Engineer: The target is a DUF3617 family protein from Hyphomicrobium, possibly just one domain of it.

Target sequence: MTYRRVSTIYLCGAALLSTSGHALAADVPARKAGQWQLTSVSDSIGMTTIRSCIAATDNVVLGDNSKNCGPVDVKTIANETFVNVTCSAGNSRQKISTLLTGDFNTWYRAVTKITFDPPQAGVSHLGVIVDGKYLGETCEADKSAAAKP

Starting minibinder sequence: QNFYKGFLSNNGSFEKFLIEINKEVQKAREESGGELSEEDIKELVAELFRLMKKYGVKIDPEDIIYIFAANLSNEEYLKYRSVLKKEIEKYEQ

The predicted pose of the binder on its target:
């Protein structure tokens, strides 16, 4: 059978379609396609604002990089989505804990915390807060086109 | 939506604030044998507000908890988010 509709797979109000036919990533909320203003806050860079063209298929937690990562654990409690994954890079295990909130259509917040075991270059913990604000369908890199689906 | 008003206090003081609160959280974790207690969390909230005053940092009350989220694993945040919220409220008055 065929076409499993999503009504039984919905996550709390921000449901994503899950299909076995497309090898989709875990049920991480998808950002609305288009231009976003992303402001990152961390103790290493302070505050930095950029604009980025986001495709609907972009994974806000892992992007395209899932190599050497274990299973992605996704849990939603109220209006917060918690994503946990452990990845290996060289001699380091990286425990990546991401807290997501927002509607992902007009705004979102991603709080990413990485624990390095053993420490990397003297760093055992890294945290960054990213706030996204949707700017519209048209990306700056391609002023005449909507964001790529 | 205008969450960043609380973060945009100024200049290099905000970065120093972030560095110091990160150091305090990691120090507390080390001194507690790798696992923060509820008492550690309460002390860290007090320290955060002391550091905000020290550096002239202004953060909207609903956003302060995410400074802690950036310094805590998801497991620690989930375990202590009620304590964090309640303790932060004490400093809002």
């Amino acid at each position: 059978m065929t076409y499993r509709r999503v009504s039984t797979i919905y996550l709390c109000g921000a449901a994503l379609l899950s299909t076995s036919g497309h090898a989709l990533a875990a049920d991480v909320p998808a950002r609305k396609a288009g231009q976003w203003q992303l402001t990152s806050v961390s103790d290493s860079i302070g505050m930095t604002t950029i604009r980025s063209c986001i495709a609907a298929t972009d994974n806000v937690v892992l992007g395209d990089n899932s190599k050497n990562c274990g299973p992605v654990d996704v849990k939603t409690i109220a209006n917060e989505t918690f994503v946990n994954v452990t990845c290996s890079a060289g001699n380091s295990r990286q425990k990546i804990s991401t807290l997501l909130t927002g509607d992902f259509n007009t705004w979102y917040r991603a709080v990413t915390k990485i624990t390095f075991d053993p420490p990397q270059a003297g760093v055992s913990h890294l945290g960054v807060i990213v706030d996204g604000k949707y700017l519209g369908e048209t990306c700056e890199a391609d002023k005449s086109a909507a964001a790529k689906p | 939506q205008n969450f960043y008003k609380g973060f945009l206090s100024n200049n290099g003081s905000f970065e120093k604030f972030l560095i110091e609160i990160n150091k305090e959280v990691q120090k507390a974790r080390e001194e507690s044998g790798g696992e923060l207690s509820e008492e550690d969390i309460k002390e860290l909230v007090a320290e955060l507000f002391r550091l905000m005053k020290k550096y002239g940092v202004k953060i909207d009350p609903e956003d302060i908890i995410y400074i802690f989220a950036a310094n805590l694993s998801n497991e620690e945040y989930l375990k202590y988010r009620s304590v964090l919220k309640k303790e932060i409220e004490k400093y809002e008055q």

Analyst: Nothing here is measured, and all structures and effects on binding are a model's predictions.

Engineer: The first variant puts tyrosine in place of Phe3, a binder loop residue lying against the target's Arg109, Ile129 and Asp131. What happens?

Analyst: Computed binding is about the same, so the starting design remains the incumbent. Tyr3 makes no steady contact, and the binder's Phe7 comes away from target Met47. That suggests these loop contacts contribute little.

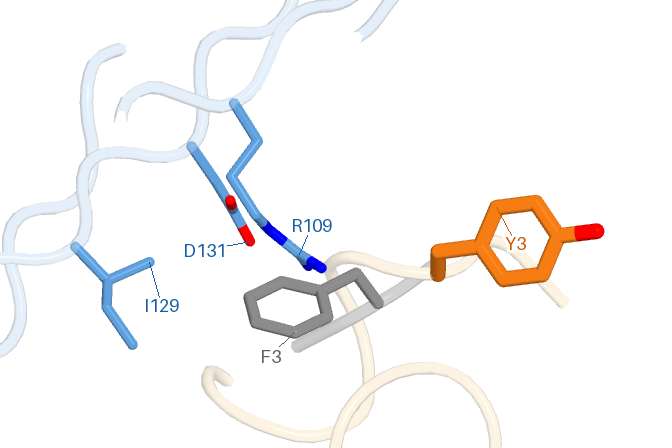
Tyrosine in place of Phe3 near target Arg109, Ile129 and Asp131, with the old side chain gray, the new one orange and target residues blue. Only one of the repeated predictions is pictured each time, with dashes for its possible hydrogen bonds; a bond that most other predictions lack is treated as absent in the text.

Engineer: What about arginine in place of Glu15, which sits in the binder's first helix and rests on target Gly46?

Analyst: Predicted affinity is higher, and this variant becomes the incumbent. Arg15 hydrogen-bonds to the backbone of target Asp43 and Ser44 and packs against both, as well as Gly46. The binder's Asn11 also gains a hydrogen bond to the backbone of target Met47. Arginine can donate hydrogen bonds to a loop's exposed carbonyls, which glutamate cannot, and removing a negative charge near Asp43 probably helps too.

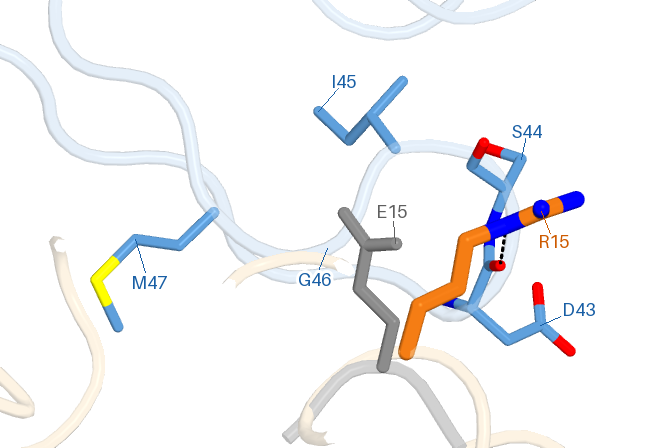
Arginine in place of Glu15, with target residues Asp43 through Met47.

Engineer: With Arg15 carried forward, how does valine fare in place of Glu62, a third-helix residue with no steady target contact?

Analyst: The predicted effect is neutral, and the incumbent stays. Val62 makes no lasting contact either, so the position seems to lie outside the interface. The binder's Leu18 picks up target Val41, without evident benefit.

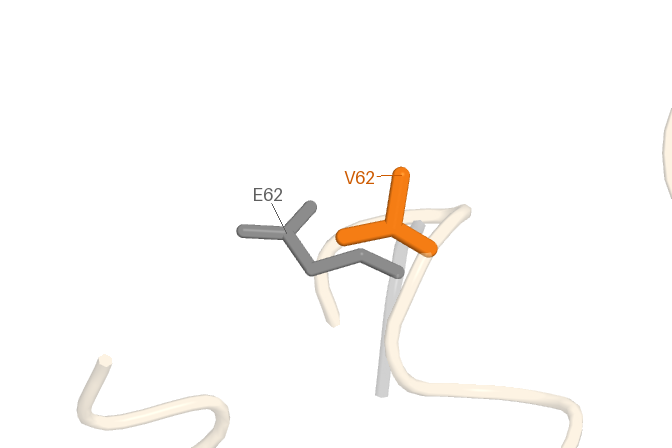
Valine in place of Glu62, with no target residue close enough to be drawn.

Engineer: Take isoleucine in place of Ala70 and threonine in place of Asn71, both in the third helix. Ala70 packs against target Ile129 and makes a backbone hydrogen bond to target His125, which Asn71 only grazes.

Analyst: Computed binding goes down sharply, and the pair is dropped. The model cannot place this binder with confidence, so there are no new contacts to read. Isoleucine may be too bulky for alanine's spot, and both new residues are beta-branched, which helices tend to disfavor. Either could be responsible.

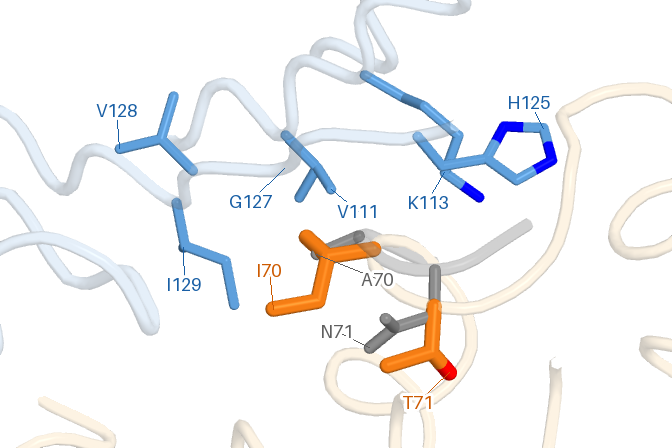
Isoleucine in place of Ala70 and threonine in place of Asn71, near target His125, Gly127 and Ile129.

Engineer: Next comes glutamine in place of Leu8, with threonine in place of Asp63. The binder's Leu8 touches target Met47 from a loop, and Asp63, in the third helix, forms a salt bridge with target Arg109.

Analyst: Predicted binding is essentially unchanged, so neither is kept. Gln8 loses hold of Met47, Thr63 hydrogen-bonds to Arg109, and the binder's Leu18 reaches target Val41. The Leu8 contact looks dispensable, and a hydroxyl may be partner enough for Arg109.

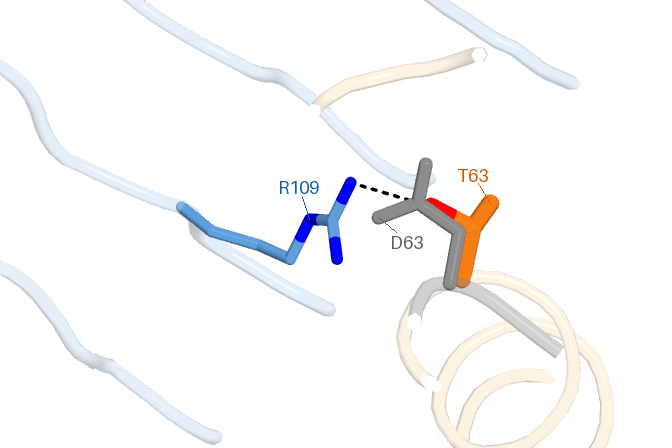
Threonine in place of Asp63, beside target Arg109.

Engineer: Suppose tyrosine goes in place of Asn22 and serine in place of Ala70. From the first helix, Asn22 only brushes target Asp43 and His125, while Ala70 contacts His125 and Ile129.

Analyst: Predicted affinity holds level, and the incumbent stands. Tyr22 leans on His125, and Ser70 keeps both the backbone hydrogen bond and the packing on Ile129. Serine is close to alanine in size, which fits the idea that position 70 has little spare room.

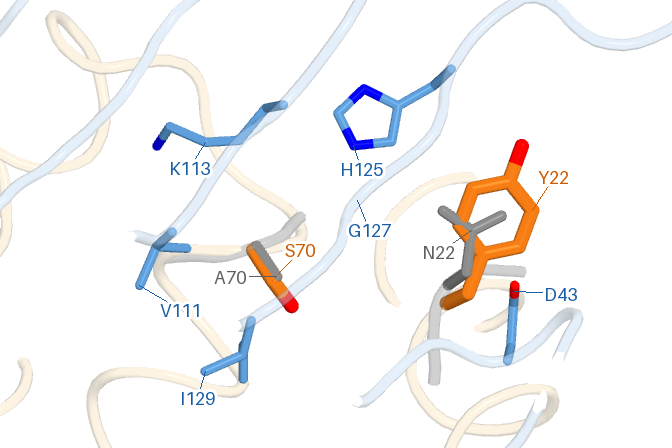
Serine in place of Ala70 and tyrosine in place of Asn22, with target Asp43, His125 and Ile129.

Engineer: What of arginine in place of Asn22, with aspartate in place of Asn74? Asn22 is marginal, but Asn74, in the binder's fourth helix, packs against target Phe82, Asn84 and Ser97. It also hydrogen-bonds to target Asn84 and Lys113 and the backbone of Val83 and Thr98.

Analyst: Computed binding hardly moves, and the pair is set aside. Arg22 forms a salt bridge with target Asp43. Asp74 forms one with Lys113, hydrogen-bonds to Asn84 and Ser97, and stays against Phe82. However, its bonds to the target backbone are gone, as are the backbone hydrogen bonds from the binder's Ala69 and Leu72 to Lys113. Gains and losses may cancel.

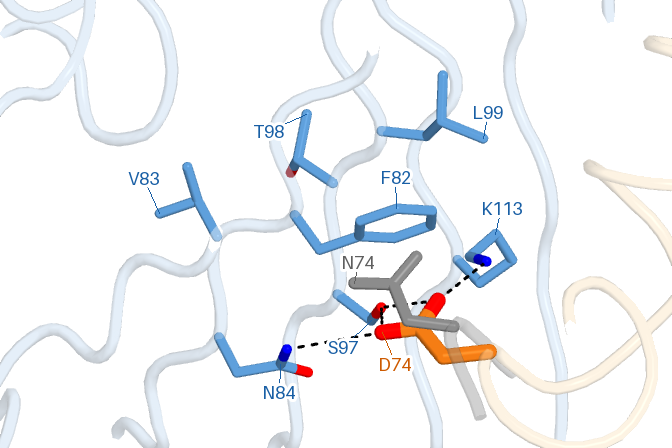
Aspartate in place of Asn74, among target Phe82, Asn84, Ser97 and Lys113.

Engineer: Now consider valine in place of Phe14, which packs against target Val41 from the first helix, and proline in place of Asn74, with its network of hydrogen bonds.

Analyst: The predicted effect is strongly negative, so the incumbent stays. Val14 scarcely reaches Val41, and Pro74 keeps only its packing on target Ser97. The binder's Tyr4 also loses target Val41 and Met47, and Arg15 no longer packs against target Ser44. Hydrophobic coverage shrinks at one site while polar bonds vanish at another, and the blame cannot be divided.

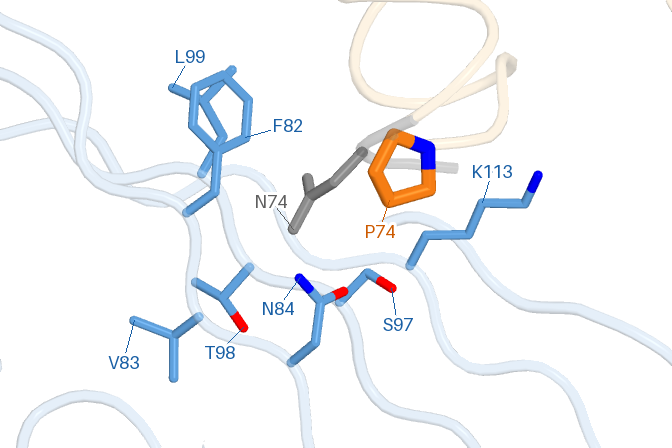
Proline in place of Asn74, among target Phe82, Asn84, Ser97 and Lys113.

Engineer: How about glutamine in place of both Arg15 and Asn74? The former bonds to the target's Asp43–Ser44 loop, the latter to the patch around target Asn84 and Lys113.

Analyst: Predicted binding is comparable, and the incumbent is retained. Gln15 keeps the hydrogen bonds to the loop backbone, while Gln74 touches target Phe82 and hydrogen-bonds to Asn84 and Ser97. The binder's Leu18 gains target Val41, and Ala70 loses its bond to target His125. Position 15 may need a long hydrogen-bond donor more than a positive charge, though the paired replacement leaves that uncertain.

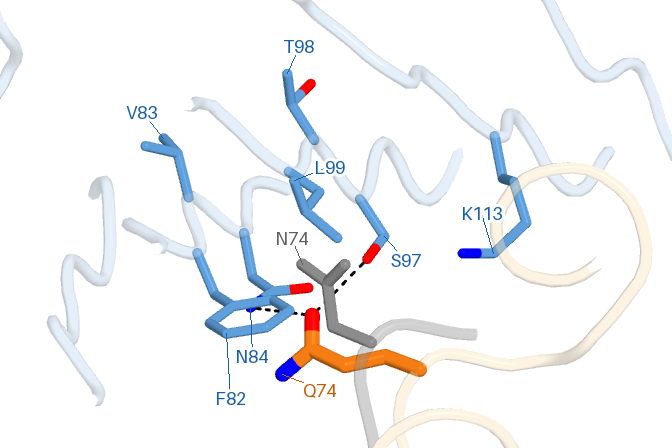
Glutamine in place of Asn74, with target Phe82, Asn84, Ser97 and Lys113.

Engineer: And tyrosine in place of Asn2, a binder loop residue that just skims target Asp131?

Analyst: There is no real change in predicted affinity, so Asn2 stays. Tyr2 also only skims Asp131. This close to the end of the chain, the ring probably has little to hold it against the target.

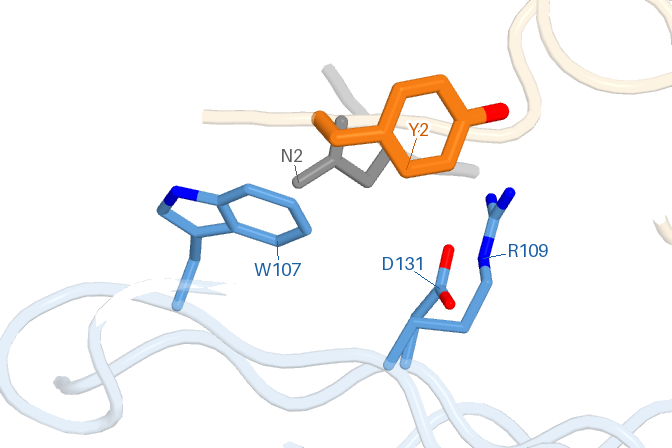
Tyrosine in place of Asn2, near target Trp107, Arg109 and Asp131.

Engineer: What does tryptophan do in place of Asn74, whose hydrogen-bond partners include target Asn84 and Lys113?

Analyst: Predicted binding is weaker, and the replacement is discarded. Trp74 spreads over target Phe82, Ser97, Thr98, Leu99, Val111 and Lys113 but makes none of the hydrogen bonds. The binder shifts position, and its Leu18 meets target Val41. Broader packing apparently cannot make up for lost polar partners and a disturbed fit.

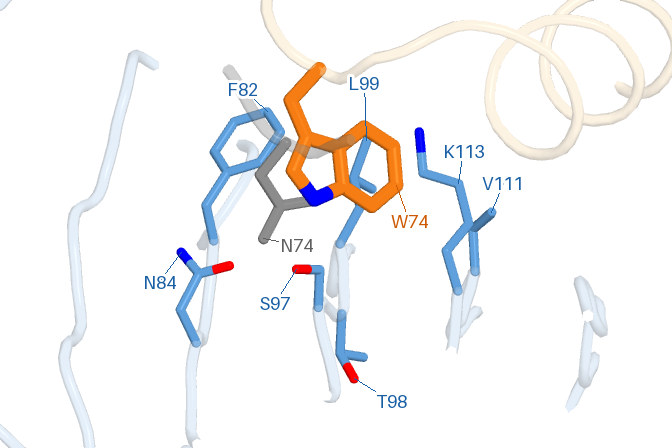
Tryptophan in place of Asn74, with target Phe82, Asn84, Ser97, Leu99, Val111 and Lys113.

Engineer: Another variant has glutamate in place of both Asn11 and Gln26, in the first helix. Asn11 hydrogen-bonds to the backbone of target Met47, and Gln26 hardly reaches target His125.

Analyst: The predicted effect is negligible, and neither is adopted. Glu11 only brushes Met47, and Glu26 stays at the fringe of His125. The binder's Ala70 and Leu72 also lose their backbone hydrogen bonds to target His125 and Lys113, respectively. The contacts do not explain why these losses cost so little.

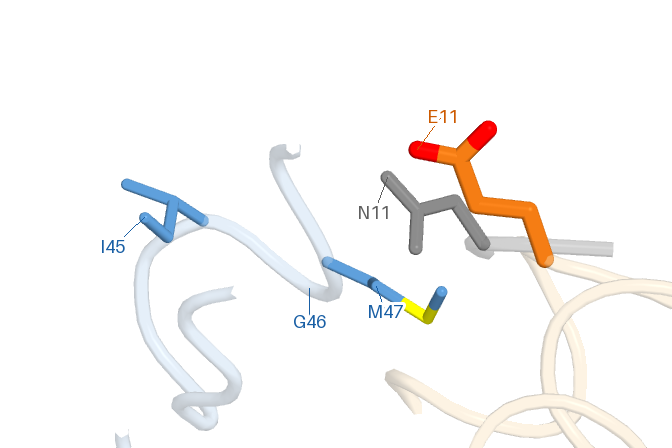
Glutamate in place of Asn11, beside target Ile45, Gly46 and Met47.

Engineer: What if lysine goes in place of Ile19, which rests on target Asp43 from the first helix, and aspartate in place of Asn74, the hydrogen-bond partner of target Asn84 and Lys113?

Analyst: Computed binding goes up, making this the new incumbent. Lys19 still packs against Asp43, with no salt bridge seen. Asp74 touches target Phe82, hydrogen-bonds to Asn84 and forms a salt bridge with Lys113. The binder's Arg15 gains target Ile45, while Ala69 and Ala70 lose their backbone hydrogen bonds to target Lys113 and His125. Each new charge faces an opposite one, which plausibly helps. Neither can take sole credit, and Asp74 gives no predicted gain when paired with Arg22.

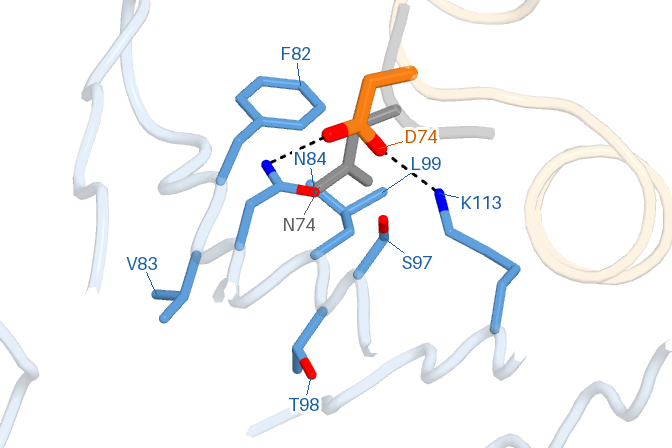
Aspartate in place of Asn74, shown with target Phe82, Asn84 and Lys113.

Engineer: With Arg15, Lys19 and Asp74 carried forward, what does threonine alone do in place of Asp63, the salt-bridge partner of target Arg109?

Analyst: Predicted affinity is much the same, so Asp63 remains. Thr63 again hydrogen-bonds to Arg109. The binder's Tyr66 gains a hydrogen bond to target Glu80, and Ala70 slips off target Ile129. Position 63 appears not to require a charge.

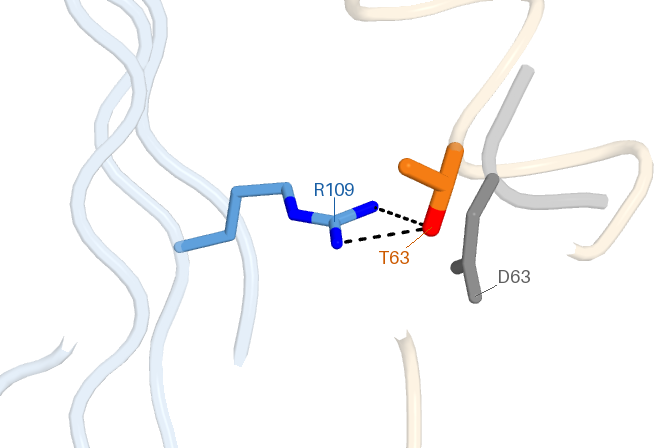
Threonine in place of Asp63, next to target Arg109.

Engineer: How does lysine fare in place of Leu18, which now packs against target Val41, Ser42 and Asp43 from the first helix?

Analyst: Predicted binding is much weaker, and Leu18 stays. Lys18 keeps Ser42 and Asp43 but loses Val41. The binder's Tyr4 gains target Thr39, but Phe3 leaves target Asp131, Phe14 leaves target Met47, and Asn11 loses its bond to the backbone of target Ile45. A charge probably fits poorly in this hydrophobic spot, even with Asp43 nearby, and unsettles the neighboring contacts.

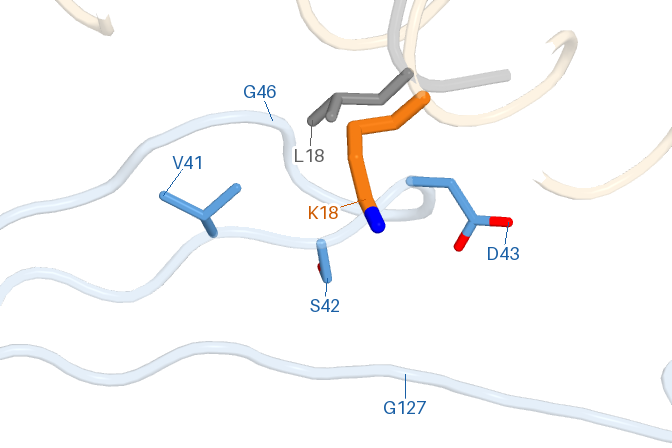
Lysine in place of Leu18, with target Val41, Ser42 and Asp43.

Engineer: Consider glutamate in place of Ala70, which sits against target Ile129, and tyrosine in place of Leu78, a fourth-helix residue packed against target Ile77 and Phe82.

Analyst: Computed binding goes down steeply, so both are rejected. Glu70 touches target Gly127 instead of Ile129, Tyr78 keeps only Ile77, and the binder's Phe3 loses target Asp131. Both replacements bring larger, more polar side chains to hydrophobic contacts. Crowding at 70 would fit the isoleucine and serine variants, but Tyr78 could matter just as much.

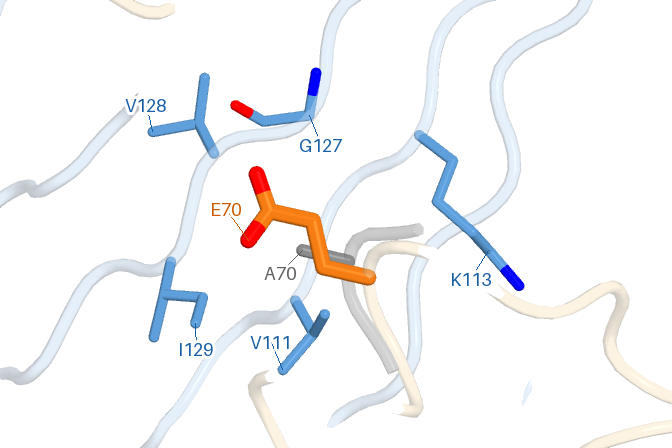
Glutamate in place of Ala70, near target Val111, Gly127 and Ile129.

Engineer: What about arginine in place of Lys27, a first-helix residue with no lasting target contact?

Analyst: The predicted effect is neutral, and the incumbent holds. Arg27 keeps the charge and likewise makes no steady contact, so little change is expected. The binder's Tyr66 loses target Leu99 at no evident cost.

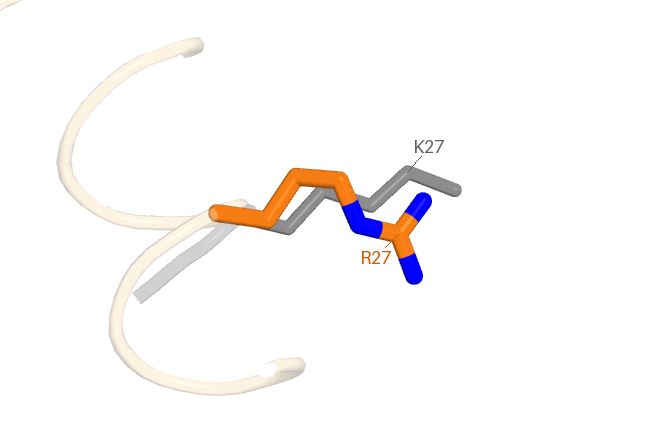
Arginine in place of Lys27, with no target residue near enough to be drawn.

Engineer: Which design is best overall?

Analyst: The one with arginine in place of Glu15, lysine in place of Ile19 and aspartate in place of Asn74. Its predicted affinity is higher than the starting design's, and its interface is modelled with confidence.

Final sequence: QNFYKGFLSNNGSFRKFLKEINKEVQKAREESGGELSEEDIKELVAELFRLMKKYGVKIDPEDIIYIFAANLSDEEYLKYRSVLKKEIEKYEQ

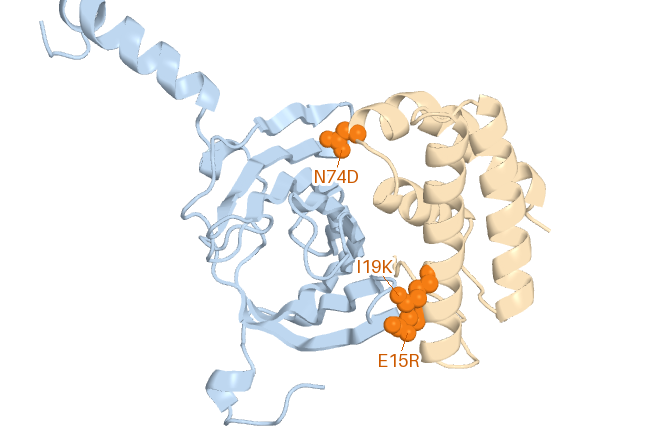
The final complex, with the target pale blue, the binder pale orange and the side chains that differ from the start as orange spheres.

Engineer: So what does this target want from a binder?

Analyst: Along the target's Val41 to Met47 stretch, the predictions favor hydrophobic residues at binder position 18 and probably 14, a long hydrogen-bond donor at 15, and perhaps a positive charge at 19. They favor a small residue at 70 against target Ile129, and a polar one at 74, such as aspartate, facing target Asn84 and Lys113. Aspartate or threonine at 63 suits target Arg109.

The binder's Tyr66, Tyr77 and Leu78 cover target Val111, Leu99, Phe82 and Ile77, and its Arg81 pairs with target Glu80, though no variant isolates their roles. Binder positions 2, 27 and 62 show little influence.

The clearest things to avoid are lysine at 18 and tryptophan at 74. Bulk at 70, threonine at 71, valine at 14, proline at 74 and tyrosine at 78 are also suspect, but the predictions count against them only in pairs.